Biochemist: How does a small protein cover a β-sheet face bearing large aromatic rings while also satisfying the polar groups among them? The target is a neurotransmitter-gated ion-channel ligand-binding domain-containing protein from Rhabditida, and its partner is a 75-residue minibinder.

The target sequence is: MRRLCSAIIIIAVFSTFINGAKSPLEQKLFKNYDPKHRPVKQDSTTTQVAVYLSIGHIEKVDEYEQTMLVHGYLWATWTDEYLNWTPAENNNVTMLQIDSWQIWQPALALYNSARGNSWHLYMHGLPSTVFSSGKVWASGSFSFFVTCQFDFSEWPYDTQSCPIVIADWVYDLSRVNLSDPSGKPAVRLSYDPLGDANAKKHEYQKKF

The starting binder is: MDPALAFALFVQKQDPDVSGQKPDVEMIRLPDGNTYLVILTYYERNKDTGELEPKKVYAAIVDDNGDILFFDEVN

Structure prediction before any mutation:
Amino acid sequence: MRRLCSAIIIIAVFSTFINGAKSPLEQKLFKNYDPKHRPVKQDSTTTQVAVYLSIGHIEKVDEYEQTMLVHGYLWATWTDEYLNWTPAENNNVTMLQIDSWQIWQPALALYNSARGNSWHLYMHGLPSTVFSSGKVWASGSFSFFVTCQFDFSEWPYDTQSCPIVIADWVYDLSRVNLSDPSGKPAVRLSYDPLGDANAKKHEYQKKF
Amino acid sequence: MDPALAFALFVQKQDPDVSGQKPDVEMIRLPDGNTYLVILTYYERNKDTGELEPKKVYAAIVDDNGDILFFDEVN
Repeated sequence: MRRLCSAIIIIAVFSTFINGAKSPLEQKLFKNYDPKHRPVKQDSTTTQVAVYLSIGHIEKVDEYEQTMLVHGYLWATWTDEYLNWTPAENNNVTMLQIDSWQIWQPALALYNSARGNSWHLYMHGLPSTVFSSGKVWASGSFSFFVTCQFDFSEWPYDTQSCPIVIADWVYDLSRVNLSDPSGKPAVRLSYDPLGDANAKKHEYQKKF
Repeated sequence: MDPALAFALFVQKQDPDVSGQKPDVEMIRLPDGNTYLVILTYYERNKDTGELEPKKVYAAIVDDNGDILFFDEVN
């Protein structure tokens, strides 16, 4: 997708979707919804975000520039405490497909981006699936152009590791916690410009 | 293995409450062509109305080999 008039098409689709024929359930859920605020009823509640990265295609590994260009999909899930309902009271509806522009998303960033304009990871590719419990499943396709530190000490039989480092750039760990659903603990660093180091860093690595 | 079958078998081993029950299955092939969103809905009969109502909903990302990449109980 790379044609002219993309902004016009997006605006028209967005306006139609917002003003189109929404179900009574959707109208009720979004009446007072604010996608700019973290979706917790108690500010002290930590939003738990599970992140999964699926690697689709490695386009380039540049050993001299120490970069990698890889295409893949990012999946994330969290609970939105304002987007829940009881299916029995709503025609046994268990899930909704919601335009990702309408809901809050974690502010994901690619920390080891090799290009300054590709660090923001906003999940748009598909509508988000919202389940009746308030669980949200969102995804997006991305091109990850990342910096690496290659180790050639075992060349030519060495294996190189090039991490894809994903972190939240808005909230610290007490507000948003990223995890890897494979069960391995993740460390994520949130920047604190005042030097209070409660940050953790969420890392995804793929060996090639 | 069929991604929906693989996930249904996985759930039956993990959750005794739905063992032996046949779920409704929704499966969506994702744009990468190699993975699927699989949603399983298990029902129970309402004692007062006699109608089937959703009891549990499971969702997963499953690949072509039947490997469960990510799953959760989502209701």

Structural biologist: Every structure here, and every gain, loss or tie, is computed rather than measured. The binder lays its own sheet across target W75, F131 and W137, with its fourth strand running beside target S133 and K135.

Biochemist: Take binder L37→F: is that a better binder, a worse one, or equivalent?

Structural biologist: A better one, by prediction, and it becomes the working design. Leucine on the second strand meets only target W137, whereas phenylalanine also reaches W75 and T129. The broader ring probably fills the space between the tryptophans more fully. Binder E26 also picks up contact with target M95.

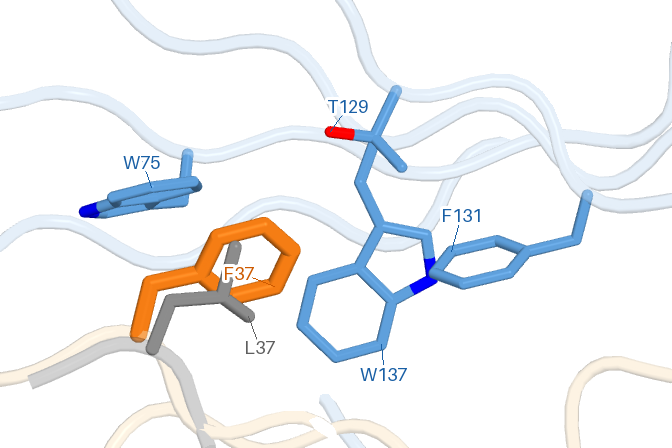
Binder L37→F beside target W75, T129, F131 and W137, with the old side chain gray, the new one orange and target residues blue. Dashes in these pictures mark polar contacts in a single prediction; the text counts only contacts that most of the models share.

Biochemist: Does E73→D with V74→F impair binding?

Structural biologist: Yes, predicted binding is impaired, so neither is kept. On the fourth strand, position 73 loses its backbone hydrogen bond to target K135. F74 still lies against target F131, K135 and W137, but lacks valine's backbone bond to S133. The bulky ring may displace the strand, though either mutation could contribute.

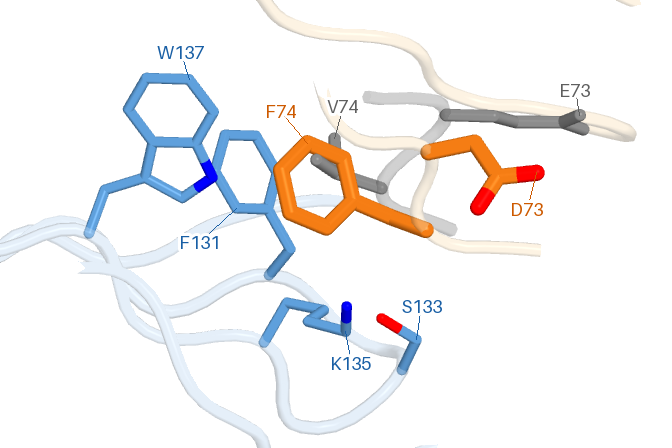
Binder E73→D and V74→F with target F131, S133, K135 and W137.

Biochemist: How does I39→V affect the thermodynamic favourability of binding?

Structural biologist: It is essentially unaffected in the model, and I39 stays. Both side chains reach target M95 and F131 from the second strand, so isoleucine's extra carbon seems dispensable. A backbone hydrogen bond appears between binder L52 and target N92, without evident net benefit.

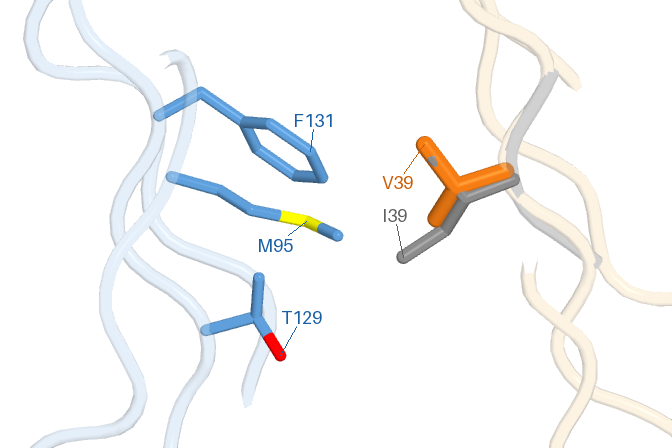
Binder I39→V with target M95, T129 and F131.

Biochemist: If A60→Y were made, would binding suffer?

Structural biologist: Yes, it is predicted to suffer badly, so alanine stays. A60, on the third strand, only grazes target W137, and with tyrosine the binder has no reliable placement. A ring that large may disturb the binder's own packing, but there are no dependable new contacts to confirm that.

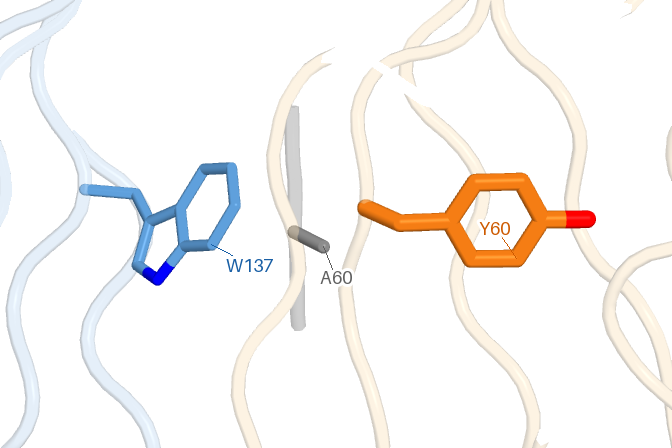
Binder A60→Y with target W137.

Biochemist: What is the net effect of giving the working design Q12→N and F37→L?

Structural biologist: A net loss in computed binding, and both are dropped. Position 12, in the first helix, has no lasting contact with the target as either amide. Leucine at 37 retains target W137 but gives up W75 and T129, while binder V57 loses target F131. That agrees with the earlier single mutation favoring phenylalanine, although a cost from N12 cannot be excluded.

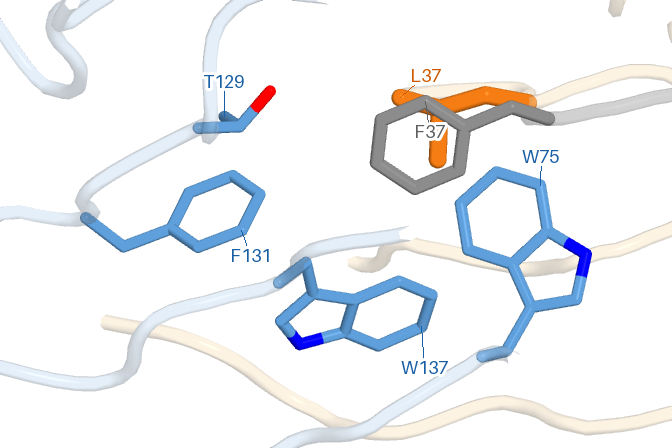
Binder F37→L with target W75, T129, F131 and W137.

Biochemist: How would you rate F70→D: better, worse or equivalent?

Structural biologist: Far worse, as predicted binding goes, so F70 remains. This fourth-strand ring rests against target A50, T77, W137 and P181, whereas the aspartate design finds no convincing binding position. Aspartate presumably sacrifices that nonpolar surface and brings a charge that is costly to remove from water.

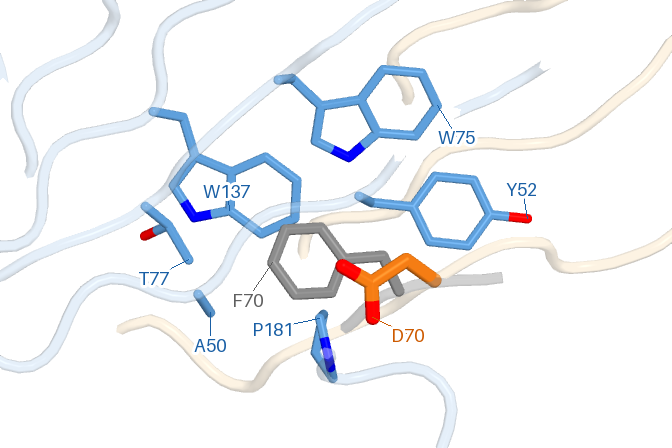
Binder F70→D with target A50, Y52, W75, T77, W137 and P181.

Biochemist: Does combining A59→M and D72→I impair binding?

Structural biologist: Yes, severely in the prediction, and neither carries forward. A59 on the third strand sits against target F131 and W137, while D72 on the fourth forms a salt bridge with target K135. No trustworthy complex emerges after the mutations. Methionine may crowd the rings, and isoleucine cannot pair with lysine's charge, but their effects are not separable here.

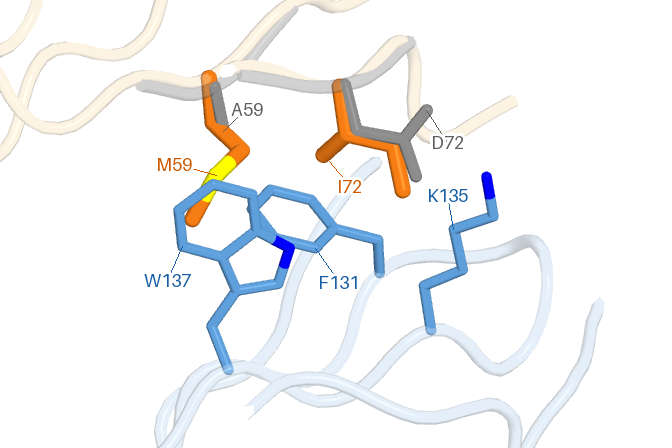
Binder A59→M and D72→I, laid onto the earlier design's pose, with target F131, K135 and W137.

Biochemist: What happens to the favourability of binding with V57→L and D72→I?

Structural biologist: Its computed value falls steeply, and the working design stands. V57 on the third strand normally contacts target T94 and F131, and D72 pairs with target K135, but this design cannot be placed with confidence. Sharing D72→I with the previous design makes the salt bridge a suspect, without clearing the larger leucine.

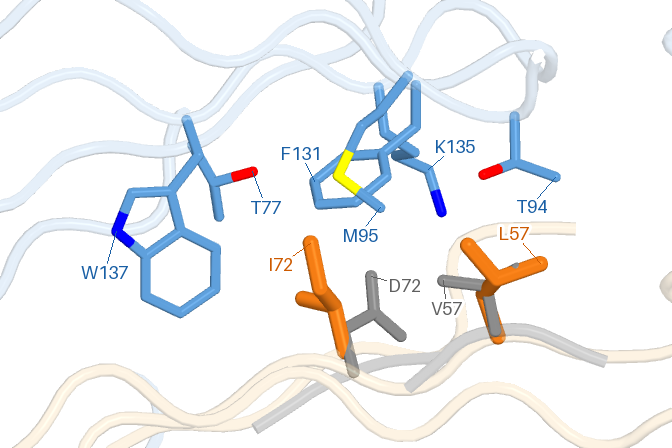
Binder V57→L and D72→I with target T77, T94, M95, F131, K135 and W137.

Biochemist: Would binding suffer with V74→M?

Structural biologist: Yes, it is expected to, so valine stays. Methionine preserves the contacts with target F131, K135 and W137 and the backbone bond to S133. However, binder A59 loses touch with target F131. The longer, more flexible chain may fit less snugly than compact valine, whose branching also suits a strand.

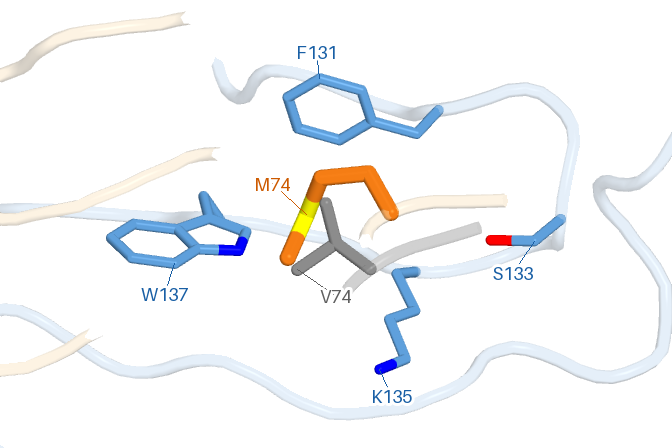
Binder V74→M with target F131, S133, K135 and W137.

Biochemist: What is the net result of F71→I plus V74→L?

Structural biologist: A large predicted loss in binding, and both are discarded. On the fourth strand, F71 only brushes target W137, while V74 nestles among F131, K135 and W137. The mutated binder has no well-defined docking arrangement. Leucine may fit poorly at 74, or F71 may support the binder's fold; this pair cannot tell us which.

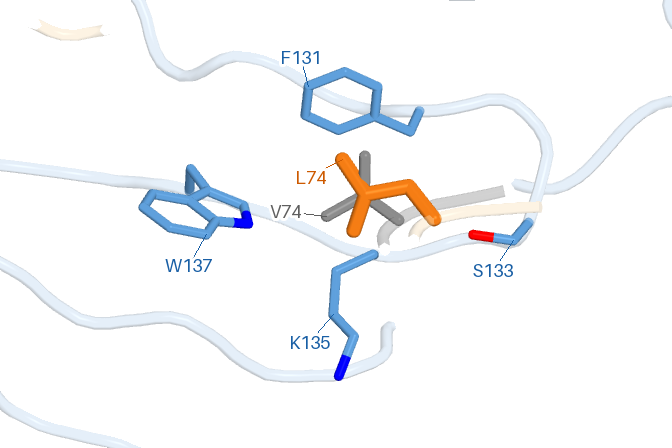
Binder V74→L with target F131, S133, K135 and W137.

Biochemist: Consider I28→R with N75→G: better, worse or equivalent?

Structural biologist: A far better binder in the model, and this is now the working design. I28 on the first strand has no persistent target contact, and arginine just skims target Q97 and T129. At the binder's C-terminus, asparagine and glycine alike make only glancing contact with target S132 and S133.

Elsewhere, binder L52 gains a backbone hydrogen bond to target N92, and binder P54 meets target P87. Yet that bond also appears with I39→V, to no net advantage. The contacts do not account for a gain this large, and neither mutation can take sole credit.

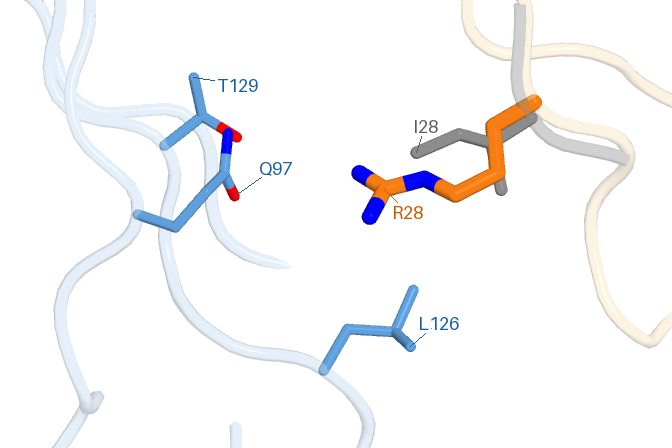
Binder I28→R with target Q97, L126 and T129.

Biochemist: Is binding impaired by V74→Q?

Structural biologist: Yes, the predicted impairment is large, and V74 is retained. Glutamine keeps target F131, K135 and the backbone bond to S133, but loses W137. Binder D72 no longer presses against target K135, binder E73 loses its backbone bond to that lysine, and binder P54 leaves target P87. A polar amide seems ill suited to this aromatic spot and may loosen the neighboring stretch of strand.

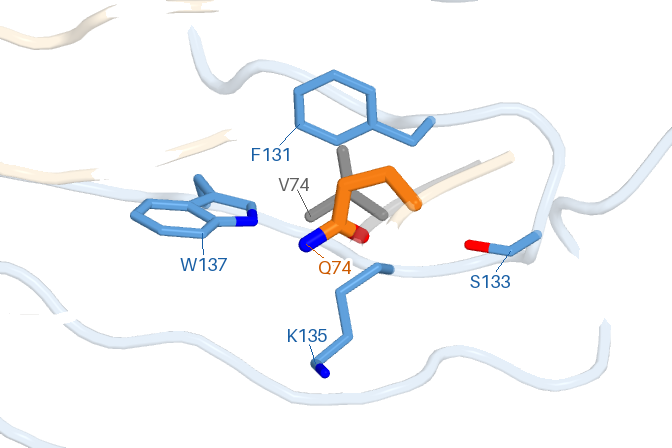
Binder V74→Q with target F131, S133, K135 and W137.

Biochemist: How do I61→L and D72→L together affect the thermodynamics?

Structural biologist: Modelled binding becomes much less favorable, so neither is adopted. On the third strand, L61 keeps isoleucine's contacts with target W75 and W137 and adds Y52. L72 still touches target K135 but cannot form the salt bridge. Binder E73's backbone bond to K135 also goes, as does binder F37's contact with target T129. Every design lacking D72 fares much worse, suggesting that its charge matters, although each carries a second mutation.

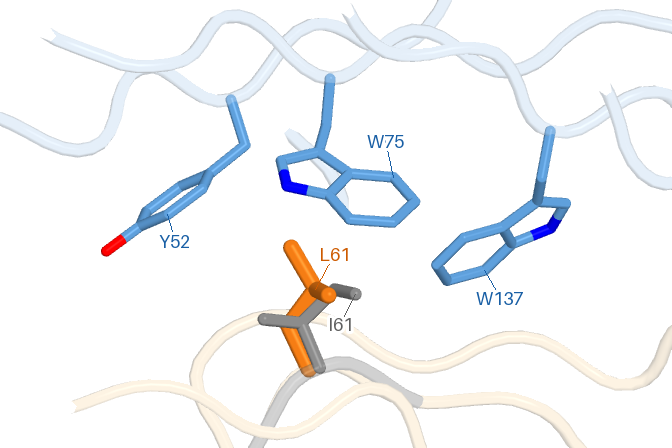
Binder I61→L with target Y52, W75 and W137.

Biochemist: If E26→Q were introduced, would binding suffer?

Structural biologist: No, it is predicted to hold about steady, and E26 stays. In this background, both glutamate and glutamine on the first strand make only marginal contact with target M95, so the charge seems to contribute little.

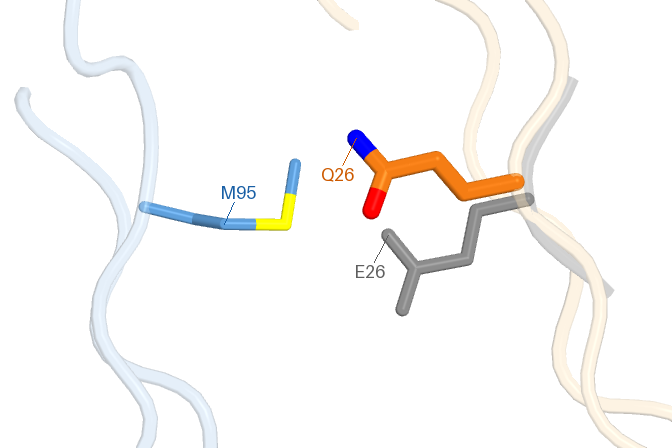
Binder E26→Q with target M95.

Biochemist: What is the net effect of adding L30→N and I61→V to the working design?

Structural biologist: A net gain in predicted binding, and both carry forward. In a binder loop, L30 touches target W75, while N30 touches Y73 as well. On the third strand, the smaller V61 retains target W75 but relinquishes W137. Asparagine may suit the loop's shape, or valine may ease crowding around the tryptophans, but neither is tested alone.

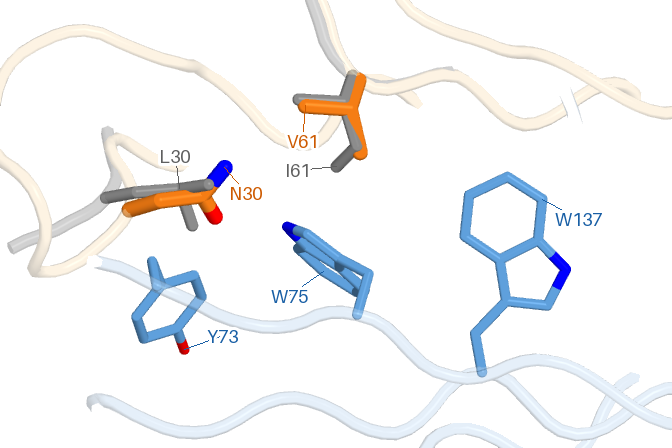
Binder L30→N and I61→V with target Y73, W75 and W137.

Biochemist: And D32→L with F71→L: better, worse or equivalent?

Structural biologist: Far worse by prediction, so both are left out. In the working design, loop residue D32 hydrogen-bonds to target S54 and leans on Y73. Leucine's side chain cannot make that bond and instead contacts target G72 and S141. On the fourth strand, position 71 loses its faint contact with target W137.

Binder R28 gains a hydrogen bond to target T129, but binder P31, F37 and E53 lose target L126, T129 and A88, respectively. Losing a polar anchor may shift the loop, though F71 is also replaced in another design that fares poorly.

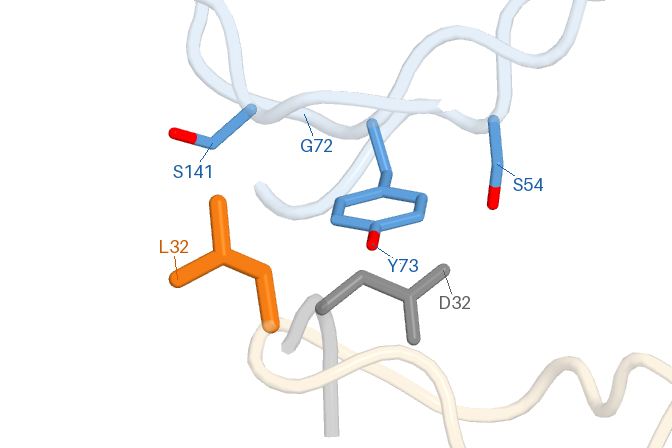
Binder D32→L with target S54, G72, Y73 and S141.

Biochemist: Which design comes out best overall?

Structural biologist: The one carrying I28→R, L30→N, L37→F, I61→V and N75→G. It is predicted to bind far better than the start, with a confidently modelled interface.

Its sequence is: MDPALAFALFVQKQDPDVSGQKPDVEMRRNPDGNTYFVILTYYERNKDTGELEPKKVYAAVVDDNGDILFFDEVG

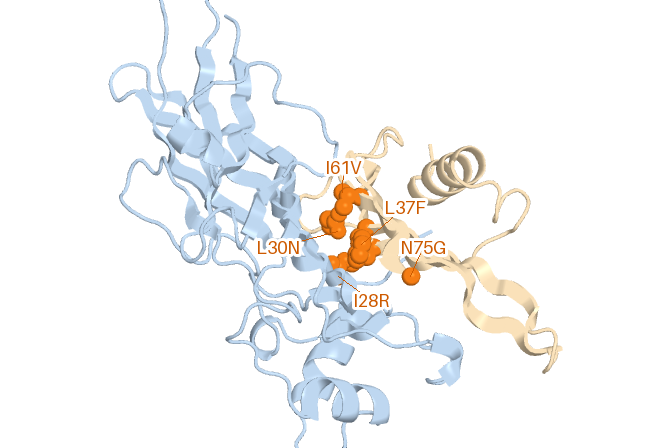
The whole final complex, with the target pale blue, the binder pale orange and side chains that differ from the start as orange spheres.

Biochemist: So what does this target want from a binder?

Structural biologist: The predictions favor aromatic rings at binder positions 37 and 70, against target W75 and W137, surrounded by compact nonpolar side chains. Valine at 74 outperforms methionine and glutamine, while 39 accepts isoleucine or valine. V57 and A59 cover target F131, though the evidence against enlarging them comes only from paired mutations.

They also favor keeping the polar links: binder D72's salt bridge to target K135, the backbone bonds from binder E73 and V74 to target K135 and S133, and binder D32's bond to target S54. In the binder, R28 with G75, and N30 with V61, are supported as pairs. The predictions argue against aspartate at 70, tyrosine at 60 and longer side chains at 74, and, less certainly, against aliphatic replacements for D32, F71 or D72.